# Side-chain replacements in a minibinder against a Lactobacillus RelE/StbE toxin

The target is a type II toxin-antitoxin system mRNA interferase toxin of the RelE/StbE family, from Lactobacillus.

Target sequence: MRIKFTPLYKKSLKKLKKKHYNLQLLDECVTAIVTRDKKLLKKHKAHKLTNYYELHIQNDWLLEYTFDKNTGELILILIDTGNHDDLKRKKY

Starting binder sequence: SNEKFLNRLRELIDLAEKGGDLEVIMVASHNTALFILTSQDTEEADKLMEEIERMFDDFYDENPAGKMDPKESKDFLEEVLDKIKKFLNQ

In silico complex, binder last:
């Protein structure tokens, strides 16, 4: 499995870094996805929506992600991250 | 701070050398590099991150999952770390 970041994810991450979010918590959740840690993913309420997955890093901090295949290899794509208002606004 | 994530990159390189899970190490290292470079909203940092993303893509293309060599993986991550350190020292 390799990881990729959308331009939207990178832009949102810059905002969260400026707001002093604890990015180590985000790293722990990404590791849980890659290692398929069912207990941690359940704790973080990881679930599939129609076109992507979502988990809660914290109460008002979400991570949106999906998987794609490249020559039989799974690619983890980090789509976006932020609070509910940030993510809701972009879906329109 | 950047020092915390630079130390994390060194830790991941050491784990690669000691026979850690290279797939997990590569994903974590790629993510940690992004955390370091997002500290600046500058074109230079964005260009370096694009270069590093290409370096990871090239490494993955040459080293499919399950075929990664610990020594080559360590050397690759050392190169990534060195590029980031040079950038931060300017």
């Amino acid at each position: 499995m390799r990881i990729k970041f959308t331009p939207l994810y990178k832009k949102s991450l810059k905002k969260l870094k400026k707001k002093h979010y604890n990015l180590q918590l985000l790293d722990e959740c990404v590791t849980a996805i890659v290692t398929r840690d069912k207990k941690l993913l359940k704790k973080h309420k990881a679930h599939k929506l129609t076109n992507y997955y979502e988990l809660h890093i914290q109460n008002d901090w979400l991570l949106e992600y999906t998987f794609d295949k490249n020559t039989g290899e799974l690619i983890l794509i980090l789509i976006d991250t932020g609070n509910h208002d940030d993510l809701k606004r972009k879906k329109y | 701070s950047n020092e915390k994530f630079l130390n994390r990159l060194r830790e991941l390189i050491d784990l690669a050398e000691k026979g850690g899970d290279l797939e997990v190490i590569m994903v974590a290292s790629h993510n940690t590099a992004l955390f370091i470079l997002t500290s600046q909203d500058t074109e230079e940092a964005d260009k370096l991150m694009e270069e590093i993303e290409r370096m990871f893509d090239d490494f993955y293309d040459e080293n499919p999952a399950g075929k990664m060599d610990p020594k080559e993986s360590k050397d690759f991550l050392e190169e990534v770390l060195d590029k980031i350190k040079k950038f931060l020292n300017q």

All structures and binding outcomes here are predicted by computation, and none has been measured.

## Phe35→Leu

With Phe35→Leu, in the binder's second helix, predicted binding is improved. The phenylalanine lies against target Leu13, Leu23, Leu26 and Asp27, and leucine keeps all but Leu26. Meanwhile binder Phe5 reaches target Gln24, and binder Asn31 reaches target Val30. The smaller hydrophobic side chain may let the neighboring surfaces settle together. This candidate becomes the reference, the design on which further replacements are made and judged.

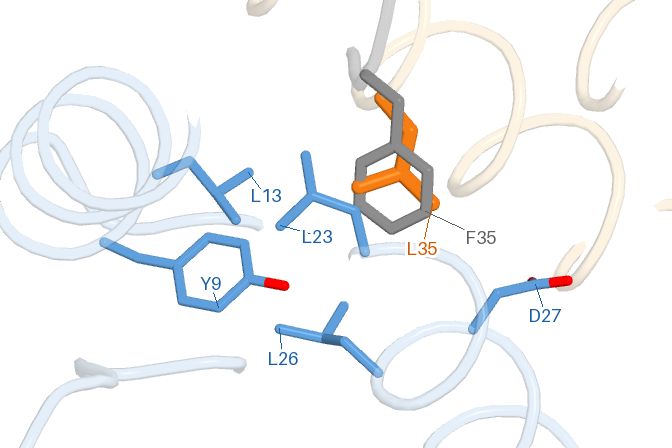
Phe35→Leu, with the old side chain gray, the new one orange, and target Tyr9, Leu13, Leu23, Leu26 and Asp27 blue. Only one of the repeated predictions is pictured each time, with dashes for its possible hydrogen bonds; the description keeps to bonds found in a majority of the models.

## Leu35→Asp

Leu35→Asp ranks far worse. Leucine touches target Leu13 and Asp27, but the aspartate candidate cannot be placed reliably on the target, so its contacts are unknown. Burying a carboxylate among leucines and beside another acid is probably very costly. Leu35 stays.

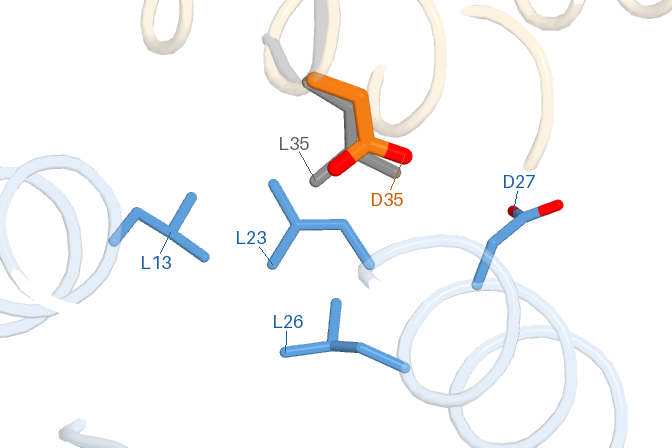
Leu35→Asp laid onto the earlier design's pose, with target Leu13, Leu23, Leu26 and Asp27.

## Lys47→Asp

In helix 3, Lys47→Asp leaves predicted binding essentially unchanged. Neither side chain makes a lasting contact with the target, which likely explains why even a charge reversal is tolerated. The reference keeps its lysine.

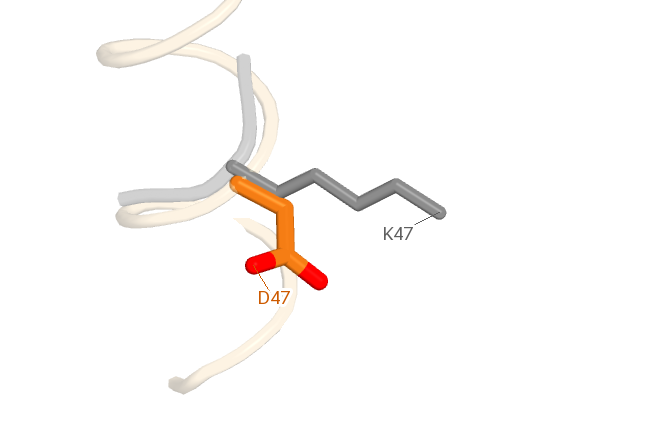
Lys47→Asp, with no target residue near enough to be drawn.

## Thr38→Leu

Thr38→Leu, late in helix 2, is expected to hurt and is dropped. Both residues rest on target Leu13 and Lys14, so the extra bulk finds no new partner, while binder Leu34 loses touch with target Leu13. The larger side chain may crowd this end of the helix.

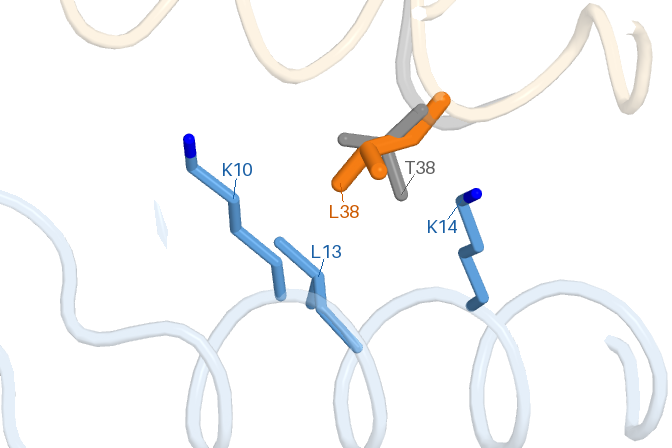
Thr38→Leu beside target Lys10, Leu13 and Lys14.

## Arg8→Lys

The helix 1 replacement Arg8→Lys is predicted to stabilize the complex. Arginine forms a salt bridge with target Asp27. Lysine preserves it, also lies against that aspartate, and donates a hydrogen bond to target Thr31. Binder Phe5 now meets Asp27 too, although binder Val24 leaves target Thr35. The shorter, slimmer cation seems to fit better here, and Lys8 joins Leu35 in the reference.

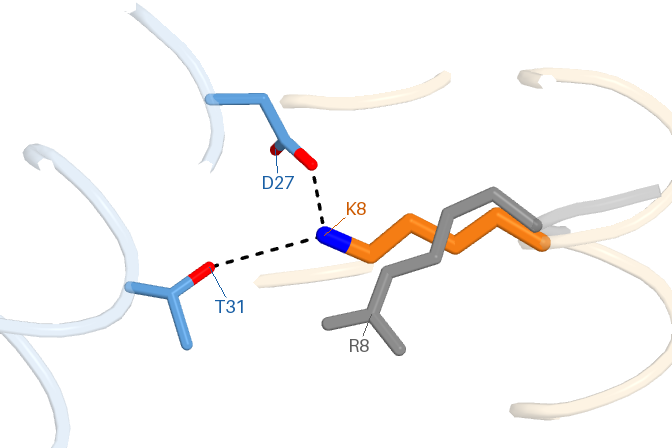
Arg8→Lys with target Asp27 and Thr31.

## Asp61→Glu

The candidate carrying Asp61→Glu in helix 3 ranks about level with the reference. Aspartate pairs with target Arg2, whereas the longer glutamate finds no consistent partner. That salt bridge apparently contributes little by itself, as is common for ion pairs open to water. The replacement is not kept.

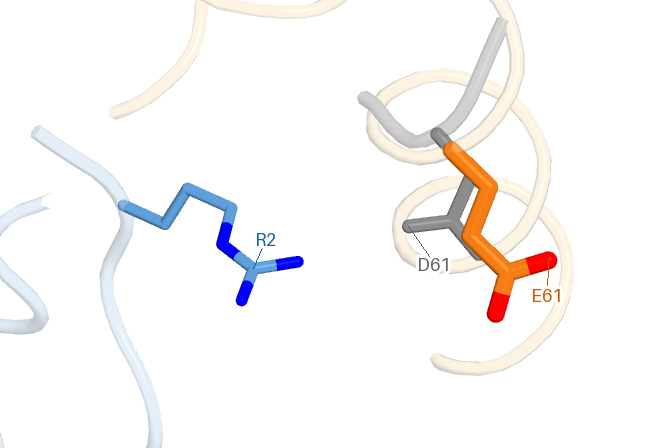
Asp61→Glu near target Arg2.

## Glu23→Val

Glu23→Val, early in helix 2, makes no appreciable difference to predicted binding. Glutamate leans on target Met1 and hydrogen-bonds to its backbone, and valine retains only the nonpolar contact. Either the hydrogen bond is worth little or valine's packing makes up for it. Glu23 remains.

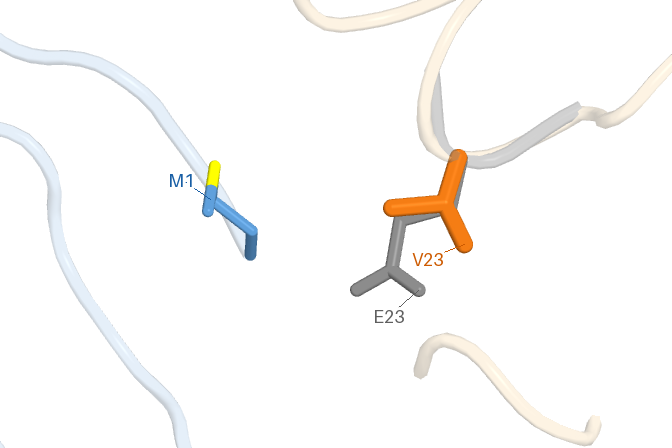
Glu23→Val next to target Met1.

## Lys8→Ile

Predicted binding is reduced by Lys8→Ile. The salt bridge to target Asp27 and the hydrogen bond to target Thr31 disappear, and isoleucine only grazes Asp27. Binder Thr32 picks up a hydrogen bond to that aspartate, but this seems a poor substitute for a positive charge. The reference holds on to lysine.

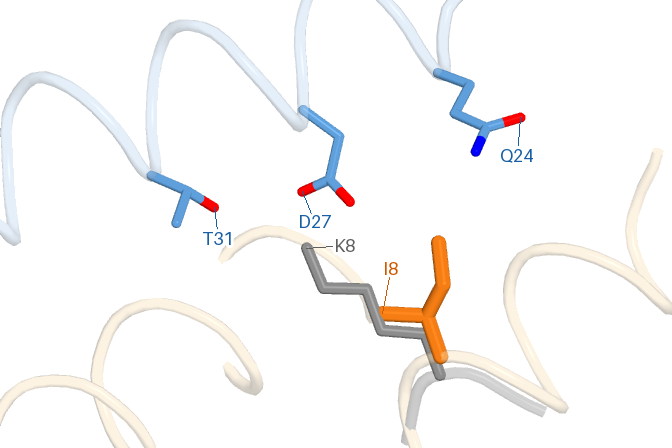
Lys8→Ile with target Gln24, Asp27 and Thr31.

## Glu23→Trp

With Glu23→Trp, the candidate is expected to be a weaker binder and is set aside. Tryptophan still touches target Met1 but lacks the backbone hydrogen bond. Valine gives up the same bond without penalty, so the contacts do not explain the difference. The bulk of the indole may be the problem.

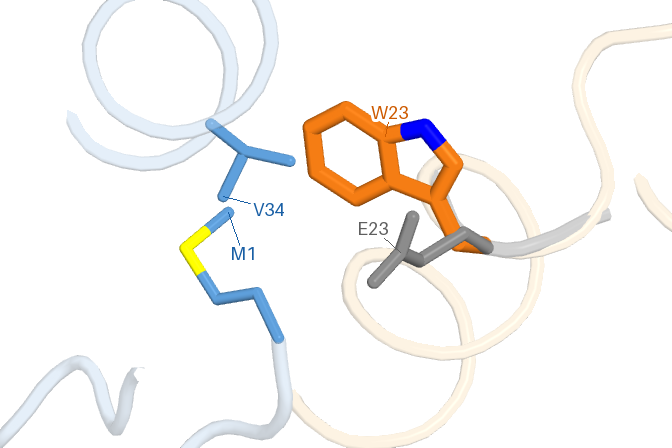
Glu23→Trp beside target Met1 and Val34.

## Lys8→Tyr

Lys8→Tyr is predicted to destabilize the complex severely. The ring merely brushes target Asp27 and Thr31, the partners of lysine's salt bridge and hydrogen bond. Contacts also shift more widely: binder Val24, Asn31 and Thr32 pick up target Thr35, Phe5 and Asp27, respectively, while binder Phe5 loses target Asp27 and binder Val27 loses target Met1. As with isoleucine, the missing charge is a likely cause, and accommodating a rigid ring may add to the cost. Lys8 stays.

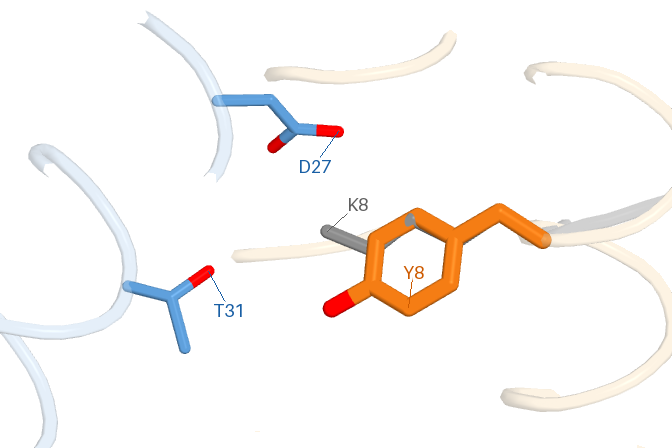
Lys8→Tyr with target Asp27 and Thr31.

## Asn31→Val

In the middle of helix 2, Asn31→Val ranks far worse than the reference. Asparagine touches target Val30 and hydrogen-bonds to target Asp27. Valine contacts target Val30 and Phe5 but cannot make that bond, and binder Leu34 slips off target Leu13. Asp27 probably needs a polar partner when the binder covers it, so the added nonpolar contact is a bad trade. Asparagine is retained.

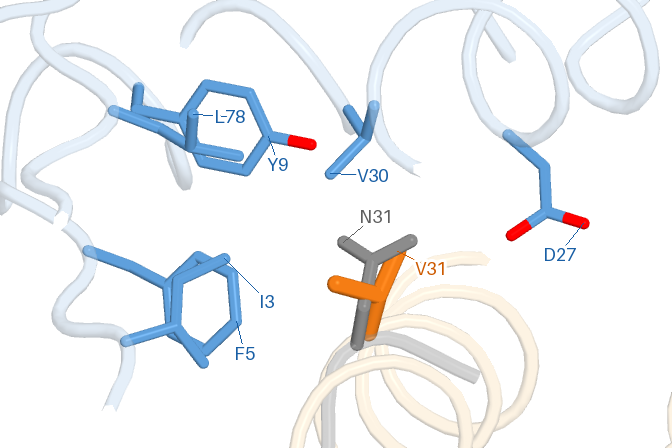
Asn31→Val among target Ile3, Phe5, Tyr9, Asp27, Val30 and Leu78.

## Val27→Phe

Val27→Phe, a turn earlier on the same helix, is expected to hurt. Valine sits against target Met1, Arg2, Ile3 and Val34, and phenylalanine extends that footprint to Val30 and Leu76. However, binder Asn31 trades target Val30 for Ile3, binder Val24 leaves target Val34, and binder Lys8 loses its hydrogen bond to target Thr31. The ring appears to gain contacts at the expense of the surrounding fit, and the reference keeps valine.

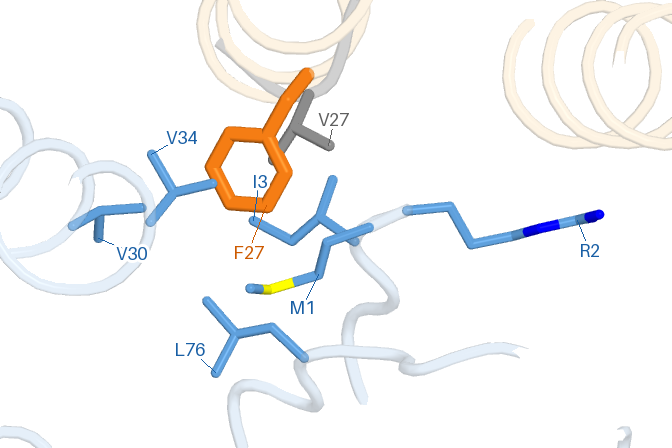
Val27→Phe with target Met1, Arg2, Ile3, Val30, Val34 and Leu76.

## Leu35→Phe

Restoring the starting residue with Leu35→Phe reduces predicted binding. In the current reference, leucine touches target Leu13 and Asp27. Phenylalanine adds target Leu23 and Leu26, and binder Val24 regains target Thr35. Against that, binder Phe5, Lys8 and Val27 lose their respective contacts with target Asp27, Thr31 and Met1. This agrees with the earlier comparison and suggests that the ring disturbs how the binder seats. Leucine remains.

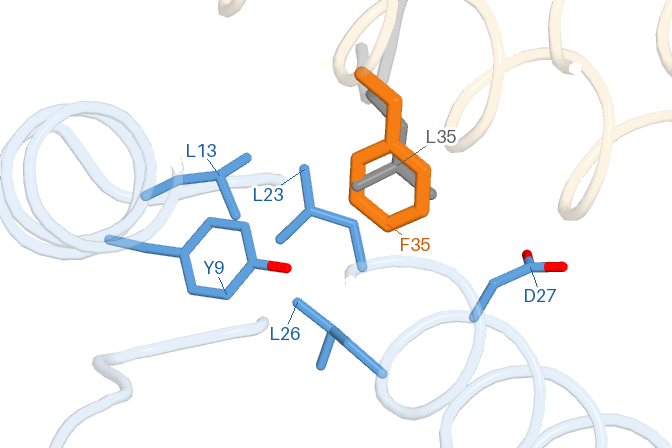
Leu35→Phe among target Tyr9, Leu13, Leu23, Leu26 and Asp27.

## His30→Tyr

His30→Tyr, in helix 2, ranks worse and is not carried forward. Either ring lies on target Ile3 and Phe5, so the local contacts offer no explanation. Elsewhere, binder Val27 loses target Met1 and binder Asp57 loses its salt bridge to target Lys4, hinting that the longer ring nudges the target's first strand away.

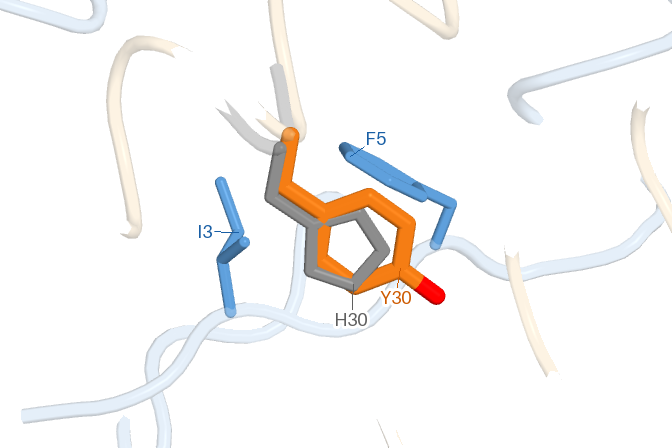
His30→Tyr against target Ile3 and Phe5.

## Tyr60→Lys

The candidate with Tyr60→Lys in helix 3 is expected to be a stronger binder. Tyrosine contacts only target Arg2, while lysine runs alongside Arg2 and also reaches target Glu73. A positive charge near that acid is plausibly favorable, though no salt bridge is modelled. Binder Val24 gains target Thr35 and binder Asn31 gains target Ile3. Binder Lys8 loses its hydrogen bond to target Thr31, which suggests that bond is dispensable. Lys60 enters the reference.

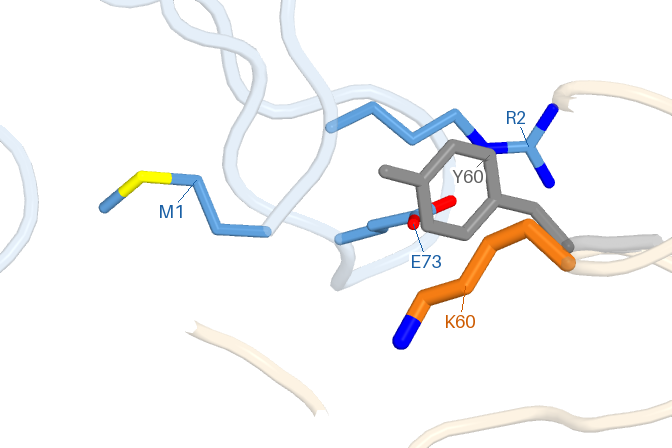
Tyr60→Lys with target Met1, Arg2 and Glu73.

## Leu34→Val

Predicted binding is about the same after Leu34→Val in helix 2. Leucine spans target Phe5, Tyr9, Lys10 and Leu13, while valine reaches only Phe5. In possible compensation, binder Lys8 recovers its hydrogen bond to target Thr31 and binder Asn31 meets target Phe5. The result also cautions against blaming earlier setbacks solely on Leu34 losing target Leu13. The reference keeps leucine.

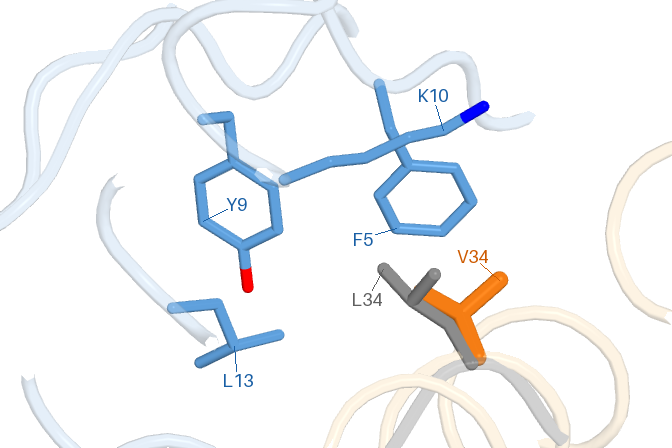
Leu34→Val beside target Phe5, Tyr9, Lys10 and Leu13.

## Asp57→Pro

Asp57→Pro, within helix 3, is expected to hurt badly and is discarded. Aspartate forms salt bridges with target Arg2 and Lys4, whereas proline scarcely reaches Arg2. Binder Lys60 and Asp61 also let go of Arg2, although binder Lys8 regains its bond to target Thr31. Proline removes the charge and lacks the backbone NH that a helix needs, so lost ion pairs and helix distortion may both contribute. This candidate cannot separate them.

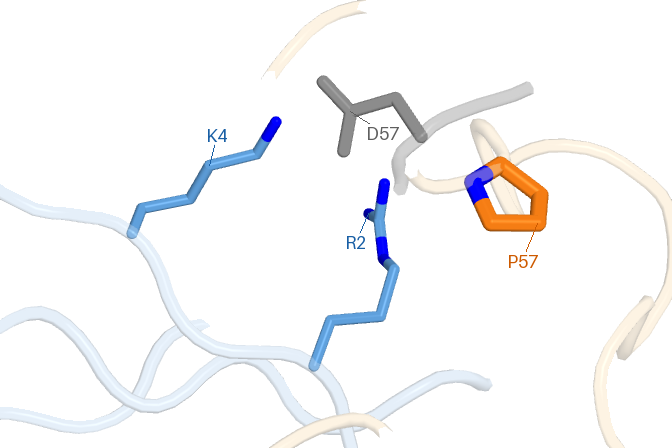
Asp57→Pro with target Arg2 and Lys4.

## Arg8→Lys, Phe35→Leu and Tyr60→Lys together

The best design carries Arg8→Lys, Phe35→Leu and Tyr60→Lys. It ranks far better than the starting binder, and its interface is predicted with confidence.

Final binder sequence: SNEKFLNKLRELIDLAEKGGDLEVIMVASHNTALLILTSQDTEEADKLMEEIERMFDDFKDENPAGKMDPKESKDFLEEVLDKIKKFLNQ

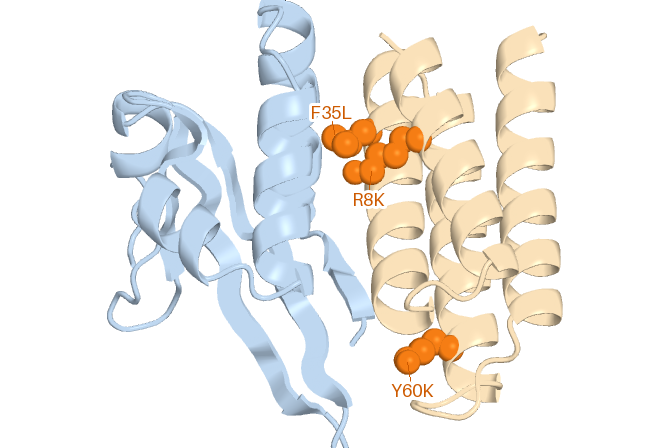
The whole final complex, with the target pale blue, the binder pale orange, and the changed side chains Lys8, Leu35 and Lys60 as orange spheres.

## What this target wants from a binder

The predictions favor a helix of modestly sized side chains laid across target Ile3, Phe5, Leu13, Val30 and Val34. Binder Val27, His30, Leu35 and Thr38 each rank above the larger residue tried there, even where that residue touches more of the target. Position 34 accepts either leucine or valine.

Around target Asp27, the models prefer polar partners: lysine at binder position 8 and a hydrogen-bonding asparagine at 31. On helix 3, they favor Asp57 facing target Arg2 and Lys4, though only proline is compared, and Lys60 reaching toward target Glu73. Binder Asp41, Asp46 and Glu53 pair with the target's Lys10, Lys14 and Lys18 cluster, but their importance is untested. Binder positions 47 and 61 look tolerant, and 23 takes valine but not tryptophan.

The largest predicted penalties mark what to avoid most: an acid at 35, tyrosine at 8, valine in place of Asn31, and proline at 57.